# A minibinder against a CO dehydrogenase flavoprotein C-terminal domain

The target is a CO dehydrogenase flavoprotein C-terminal domain-containing protein from a Pelagibacterales bacterium, possibly just one domain of it. The binder has 70 residues. All structures and binding effects here are computed predictions, not experimental findings.

Target sequence: MFETSLKSGEIIEAIEFEIPQKSNYQKLPNPASRYAVVGVYVAKYKRGVNVAVTGAKSCVYNAKDLAGALSKNFSSSAINNVKITSSGMNSDIHASANYRANMVKTFAQKAVDAC

Starting binder: GKYRRIDFEPIDDADADATPEEIDALFEEIDRMARSPESYHRLKFPLSLSDEAADWLKAMGAKITIRKPQ

Predicted complex (target, then binder):
Amino acid sequence: MFETSLKSGEIIEAIEFEIPQKSNYQKLPNPASRYAVVGVYVAKYKRGVNVAVTGAKSCVYNAKDLAGALSKNFSSSAINNVKITSSGMNSDIHASANYRANMVKTFAQKAVDAC
Amino acid sequence: GKYRRIDFEPIDDADADATPEEIDALFEEIDRMARSPESYHRLKFPLSLSDEAADWLKAMGAKITIRKPQ
């Protein structure tokens, strides 16, 4: 039904965002373009941790299982046992779905360590 | 003190969904501004977002400014 929150003729002019206590963006670059094969943005707030993933699926998405684990313990080891399924992930000449699933976890850990 | 602002400059195809390159640029800028004293930046960006991307922005506490047609 609705694909976006915008109504006909509306345009997004700007965003204002809260500065997290800690944050980092790590990516595996695509050699054929500027976009990420997998990119992971981790942001820690007092209220909890957000994890956004780009490149792994057709759209950017919130990795709620990673966010939940990191909200309890903000460390790369906290996500060692989080399962990242390859279901629904892109598979193309740049990377398989399984490789992307592995890289989501790996780059989430890199982002946490770089915070 | 705890907020940063990005103004969007529309690209030629303003009604198209953001490409992976445009989403990557947005993440890079948000990440850079989180650690920079700069409180403001302008970024070329399409004016359409998927509901998932909008939900992500809202979850990080972003306020979205919308211009209505005149």
């Amino acid at each position: 039904m609705f694909e976006t929150s915008l109504k006909s003729g509306e345009i997004i002019e700007a965003i204002e965002f809260e500065i997290p206590q800690k944050s980092n963006y790590q990516k595996l670059p695509n050699p054929a373009s500027r976009y990420a094969v997998v990119g992971v943005y981790v942001a820690k707030y007092k209220r909890g941790v957000n994890v956004a993933v780009t490149g792994a699926k057709s759209c950017v998405y919130n990795a709620k299982d990673l966010a939940g684990a990191l909200s309890k313990n903000f460390s790369s080891s906290a996500i060692n046992n989080v399962k990242i399924t390859s279901s629904g992930m892109n598979s193309d000449i740049h990377a398989s779905a399984n490789y992307r699933a592995n890289m989501v976890k790996t780059f989430a850990q890199k982002a946490v360590d770089a915070c | 003190g705890k907020y940063r602002r990005i103004d969007f400059e529309p690209i030629d195809d303003a009604d198209a969904d953001a490409t992976p390159e445009e989403i990557d640029a947005l993440f890079e800028e948000i990440d850079r501004m989180a650690r920079s004293p700069e409180s403001y930046h302008r970024l070329k960006f399409p004016l359409s977002l998927s509901d998932e991307a909008a939900d992500w922005l809202k979850a990080m506490g972003a306020k979205i400014t919308i211009r209505k047609p005149q």

The site combines an exposed strand, target I11 to E18, with a sheet face carrying target Y25, Y41, A52 and T54. Binder strands 1 and 3 pair with the exposed strand, while two binder helices cover the face. Every mutation is made in the binder.

## The strand edge and its neighbors

Q: Binder R4 pairs with target F17 and touches I19, while binder D31 contacts target N24, Y25 and Y41. Does R4I/D31N preserve, improve or reduce binding?

A: Predicted binding is preserved, and the starting design stays. I4 keeps the same contacts, probably because backbone pairing needs no particular side chain. N31 only grazes target Y41, at no evident net cost.

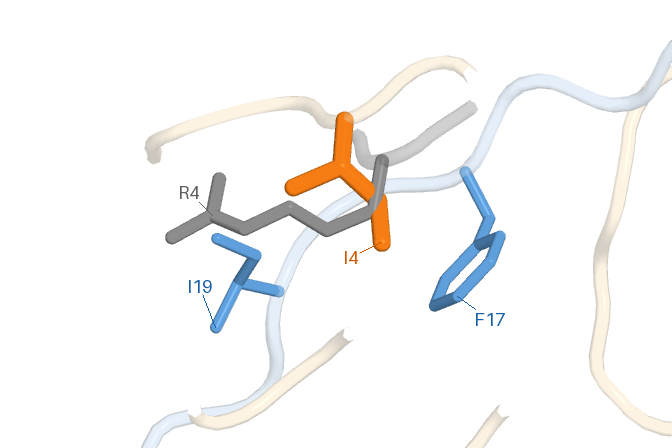
R4I beside target F17 and I19, with the old side chain gray (overlaid on the new pose), the new one orange and the target blue. Throughout, dashed lines are the polar contacts of just the one model drawn; the description keeps to bonds found in a majority of the models.

Q: Binder A25 grazes target R34, and binder I66 rests on target L6 and E10. How does A25W/I66Y compare with the best design so far?

A: It is predicted to underperform. W25 adds no real contact, and Y66 trades target L6 for I12. The ring may fit poorly there, though either mutation could be responsible.

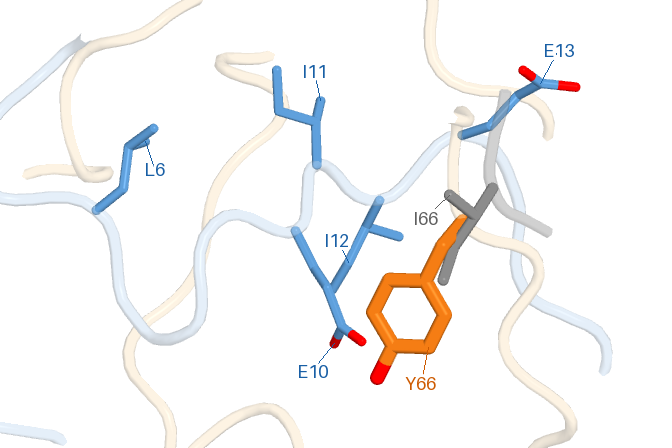
I66Y near target L6, E10 and I12.

Q: Binder E52 brushes target C59 and V60. Binder M60 touches target F17 and hydrogen-bonds to Y45 through its backbone. Is E52Q/M60Y better, worse or the same?

A: About the same in the model, so it is not kept. Q52 settles against target C59, and Y60 exchanges the old contacts for target Y41. Gains and losses may cancel.

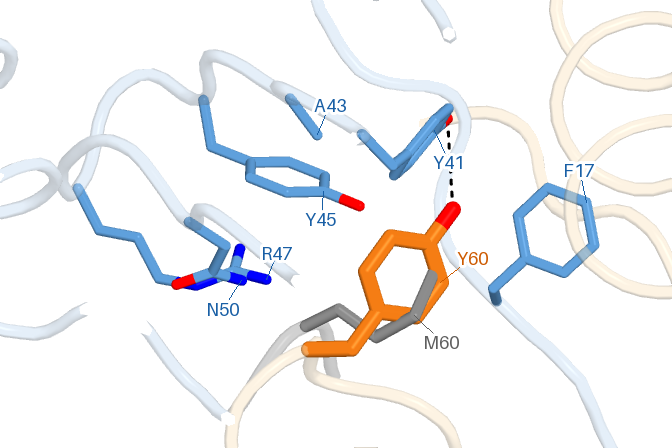
M60Y among target F17, Y41 and Y45.

Q: Binder I64 leans on target I12. Which way does I64V move binding?

A: Neither way, by prediction, and I64 stays. Valine still reaches target I12, suggesting that a shorter branched hydrophobic side chain suffices.

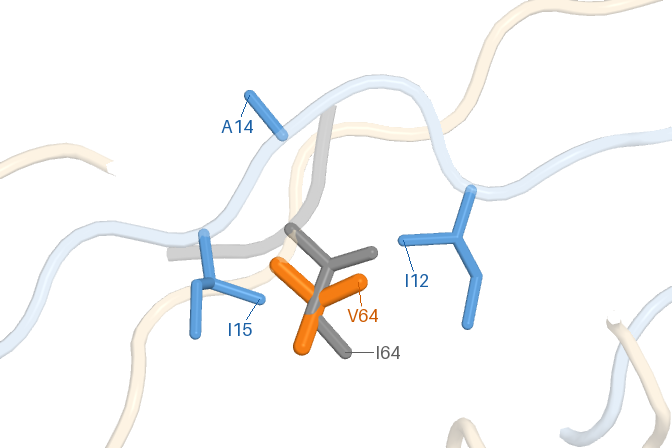
I64V beside target I12, A14 and I15.

## The helices on the sheet face

Q: Binder F27 lies against target Y25, Y41, A52, T54 and V60. Is binding preserved, improved or reduced by F27M?

A: Predicted binding improves, making this the best design so far. M27 keeps target Y25, A52 and T54 but gives up Y41 and V60. A flexible hydrophobic chain may suit this patch better than a rigid ring, even while touching less.

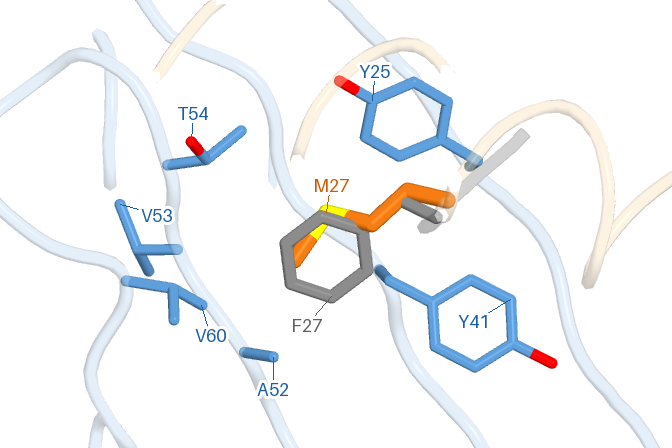
F27M facing target Y25, Y41, A52, T54 and V60.

Q: Binder A59 sits at the fringe of target N50 and N62. How does A59M measure up?

A: It probably underperforms the best design so far. M59 does reach target N62, but a larger nonpolar group may be unwelcome beside these polar amides.

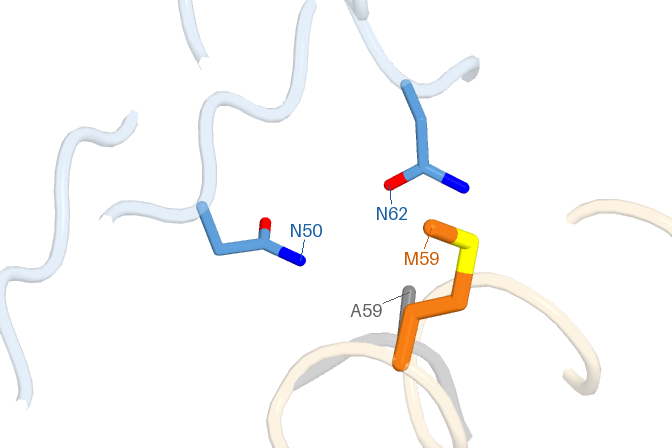
A59M beside target N50 and N62.

Q: Binder D31 touches target N24, Y25 and Y41, and binder W56 covers target A52 and V60. Is D31I/W56N better, worse or the same?

A: Worse, the model predicts. I31 loses target N24, and N56 loses target A52. Replacing a broad ring with a small amide plausibly uncovers hydrophobic surface, but the two effects cannot be separated.

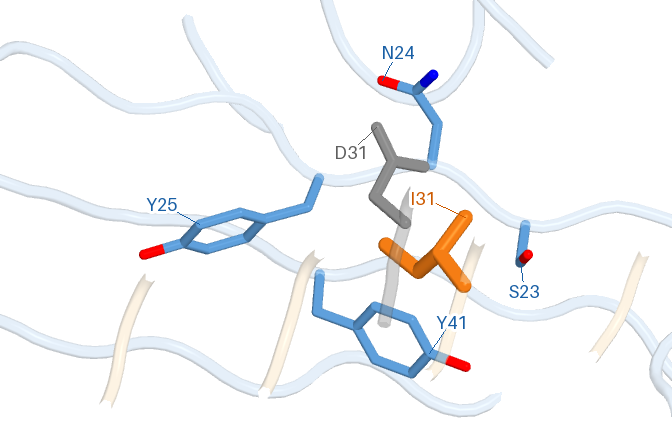
D31I near target N24, Y25 and Y41.

## Strand 3, the loops and the helix margins

Q: Binder I23 touches target V60, and binder I66 meets target L6 and E10. In which direction does I23N/I66E take binding?

A: Sharply downward, in the prediction. N23 makes no lasting contact, and E66 touches target I12 while placing its negative charge near target E10. Lost hydrophobic packing and charge repulsion could both contribute.

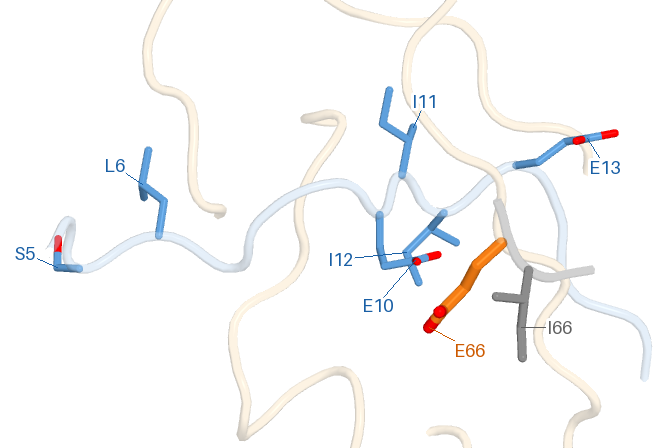
I66E near target L6, E10 and I12.

Q: Binder A34 grazes target I19 and S23, while binder P69 rests on target G9 and E10. Does A34P/P69A preserve, improve or reduce binding?

A: Predicted binding is greatly reduced. P34 has no steady contact, although A69 gains a backbone hydrogen bond to target G9 and touches I11. Proline cannot donate a backbone hydrogen bond and may distort helix 1, though it is not tested alone.

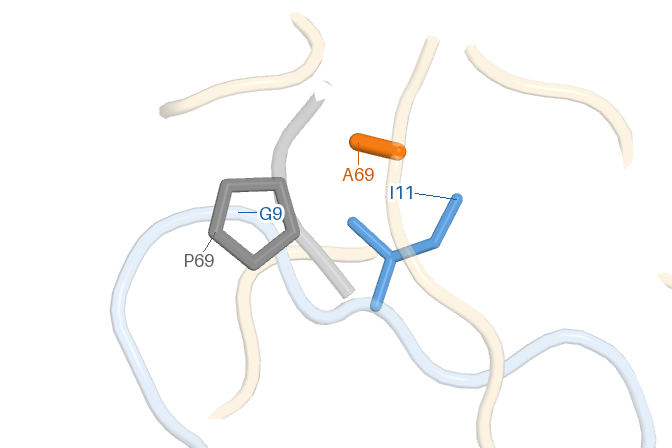
P69A beside target G9 and I11, with the old binder overlaid on the new pose.

Q: Binder R35 brushes target S23 and N24, and binder I66 contacts target L6 and E10. How does R35T/I66T fare against the best design so far?

A: It is predicted to outperform it, so both mutations join F27M. T35 has no steady contact. T66 keeps its neighbors, adds target I11 and hydrogen-bonds to target E10. A compact side chain with a hydroxyl seems suited to that acid, but T35 may share the credit.

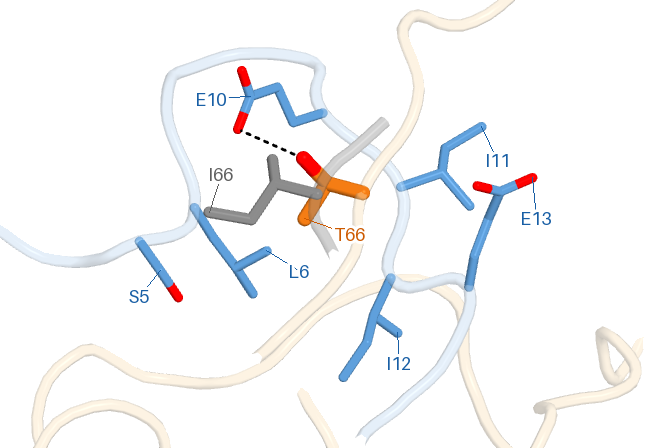
I66T among target L6, E10 and I11.

Q: Binder S50, in a loop, only just reaches target C59. Is S50A better, worse or the same?

A: Far worse, as modelled. A50 instead grazes target L6 and I12, and binder I23 and M27 lose target V60 and A52, respectively. Serine's slight contact cannot explain so much; its hydroxyl may stabilize the turn into helix 2.

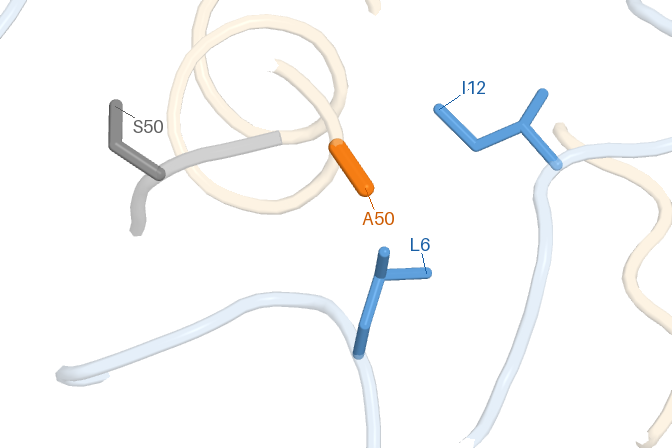
S50A near target L6 and I12, with the old binder overlaid on the new pose.

Q: Binder D17 has no steady target contact, and binder F45 skims target I12. Which way does binding go with D17E/F45Y?

A: Predicted binding drops steeply. Neither new side chain holds onto the target, so direct contacts explain little. An effect on the binder's own fold is possible.

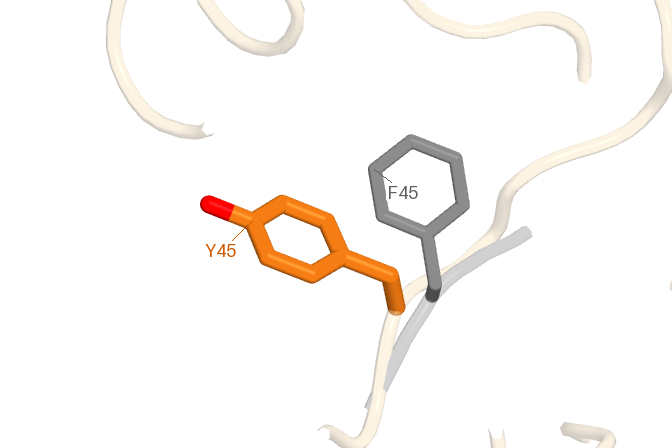
F45Y, with the old binder overlaid on the new pose and no target residue close enough to draw.

## Around the central strand and sheet

Q: Binder I30 touches target I15, F17 and Y41. Binder T65 pairs with the backbone of target E13 and A14. Is binding preserved, improved or reduced by I30M/T65I?

A: It is predicted to be preserved, and the best design so far stands. M30 loses target I15, while I65 keeps the pairing and adds target E16. Isoleucine, like threonine, favors strands, which may explain the tolerance.

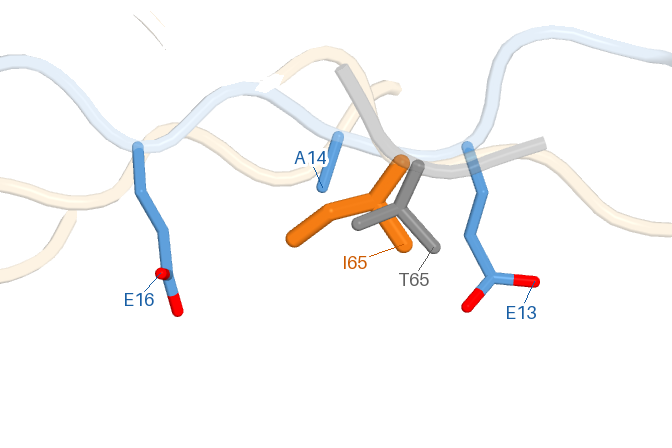
T65I beside target E13, A14 and E16.

Q: With binder I30 on target I15, F17 and Y41, and binder F45 skimming target I12, how does I30M/F45Y compare?

A: It probably underperforms. M30 again loses target I15, and Y45 makes no lasting contact. Both designs containing F45Y decline, casting suspicion on its added hydroxyl, although T65I could have masked a cost of I30M.

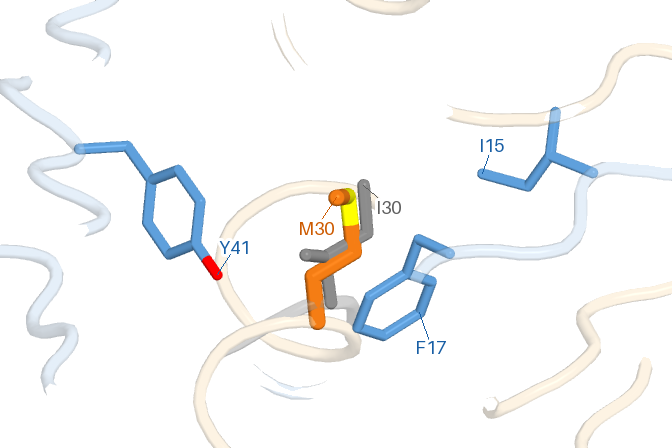
I30M among target I15, F17 and Y41.

Q: Binder E52 touches target C59. Binder R67 pairs with target I11 and forms a salt bridge with target E13. Is E52K/R67L better, worse or the same?

A: Far worse, by prediction. K52 hardly reaches target C59, and L67 keeps the pairing and packing but cannot form the salt bridge. That loss is a plausible cause, as is the charge reversal at binder position 52.

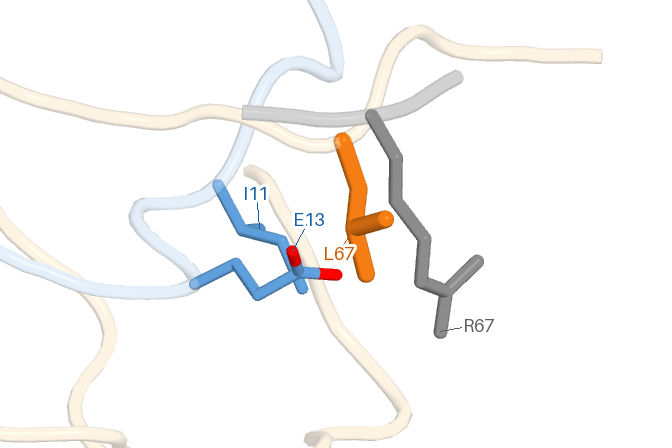
R67L beside target I11 and E13.

Q: Binder A59 lightly touches target N50 and N62. In which direction does A59V shift binding?

A: Far downward, in the model. V59 bonds to target N50 through its backbone and presses on target A52, V60, Y61 and N62, while binder I23, M27 and I30 each lose a contact. With methionine also unfavorable, extra bulk here likely disturbs how the helices sit.

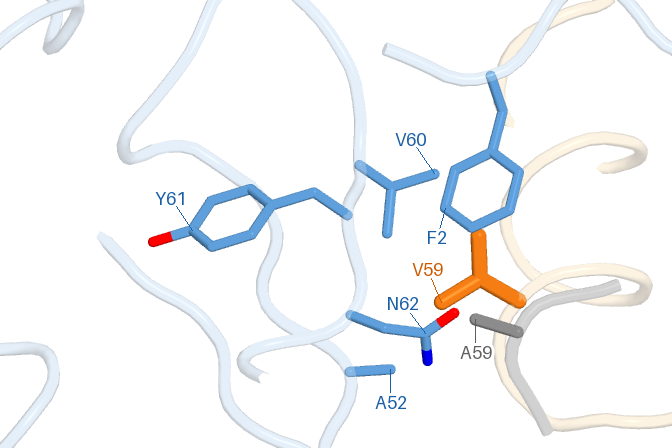
A59V near target A52, V60, Y61 and N62, with the old binder overlaid on the new pose.

Q: Binder D31 touches target N24, Y25 and Y41 and hydrogen-bonds to the Y25 backbone. Binder K63 pairs with target E16. Does D31A/K63R preserve, improve or reduce binding?

A: Predicted binding is much reduced. R63 gains a salt bridge to target E16, and A31 a backbone bond to target S23, but A31 loses target N24 and Y25. Binder position 31 may prefer a polar group, since asparagine is tolerated while designs with isoleucine or alanine decline. Each comes with a second mutation, however.

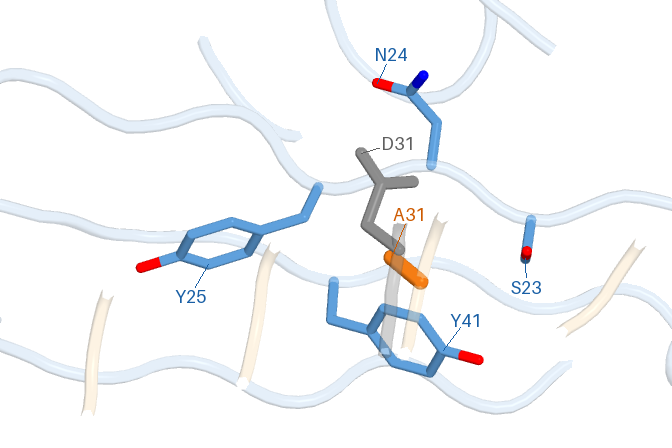
D31A near target S23, N24, Y25 and Y41.

## The whole interface

The best design overall carries F27M/R35T/I66T. It is predicted to bind far better than the start, with a confidently modelled interface.

Final binder: GKYRRIDFEPIDDADADATPEEIDALMEEIDRMATSPESYHRLKFPLSLSDEAADWLKAMGAKITTRKPQ

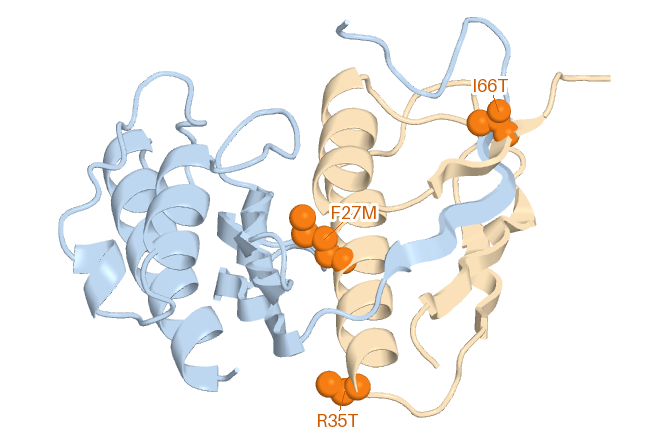
The final complex, with the target pale blue, the binder pale orange and the mutated side chains as orange spheres.

Q: What does this target want from a binder?

A: The predictions favor backbone pairing along the target's exposed strand, through binder K2, R4, I6, F8, K63, T65 and R67. Side chains at binder positions 4, 64 and 65 appear to have some freedom. Binder R5, R67, D24 and E28 supply complementary charges to target E16, E13 and K27.

On the sheet face, the clearest preference is for flexible methionine over phenylalanine at binder position 27, alongside hydrophobic I23, I30 and W56. Binder position 59 favors small alanine, and S50 should stay despite its meager contact. Paired mutations suggest, less firmly, a polar residue at binder position 31 and threonine at 66, facing target E10.

The predictions discourage bulk at binder position 59 and, more tentatively, an acid or large ring at 66, proline at 34, tyrosine at 45 and loss of the R67 salt bridge. Extra contacts at one position are no guarantee of better predicted binding.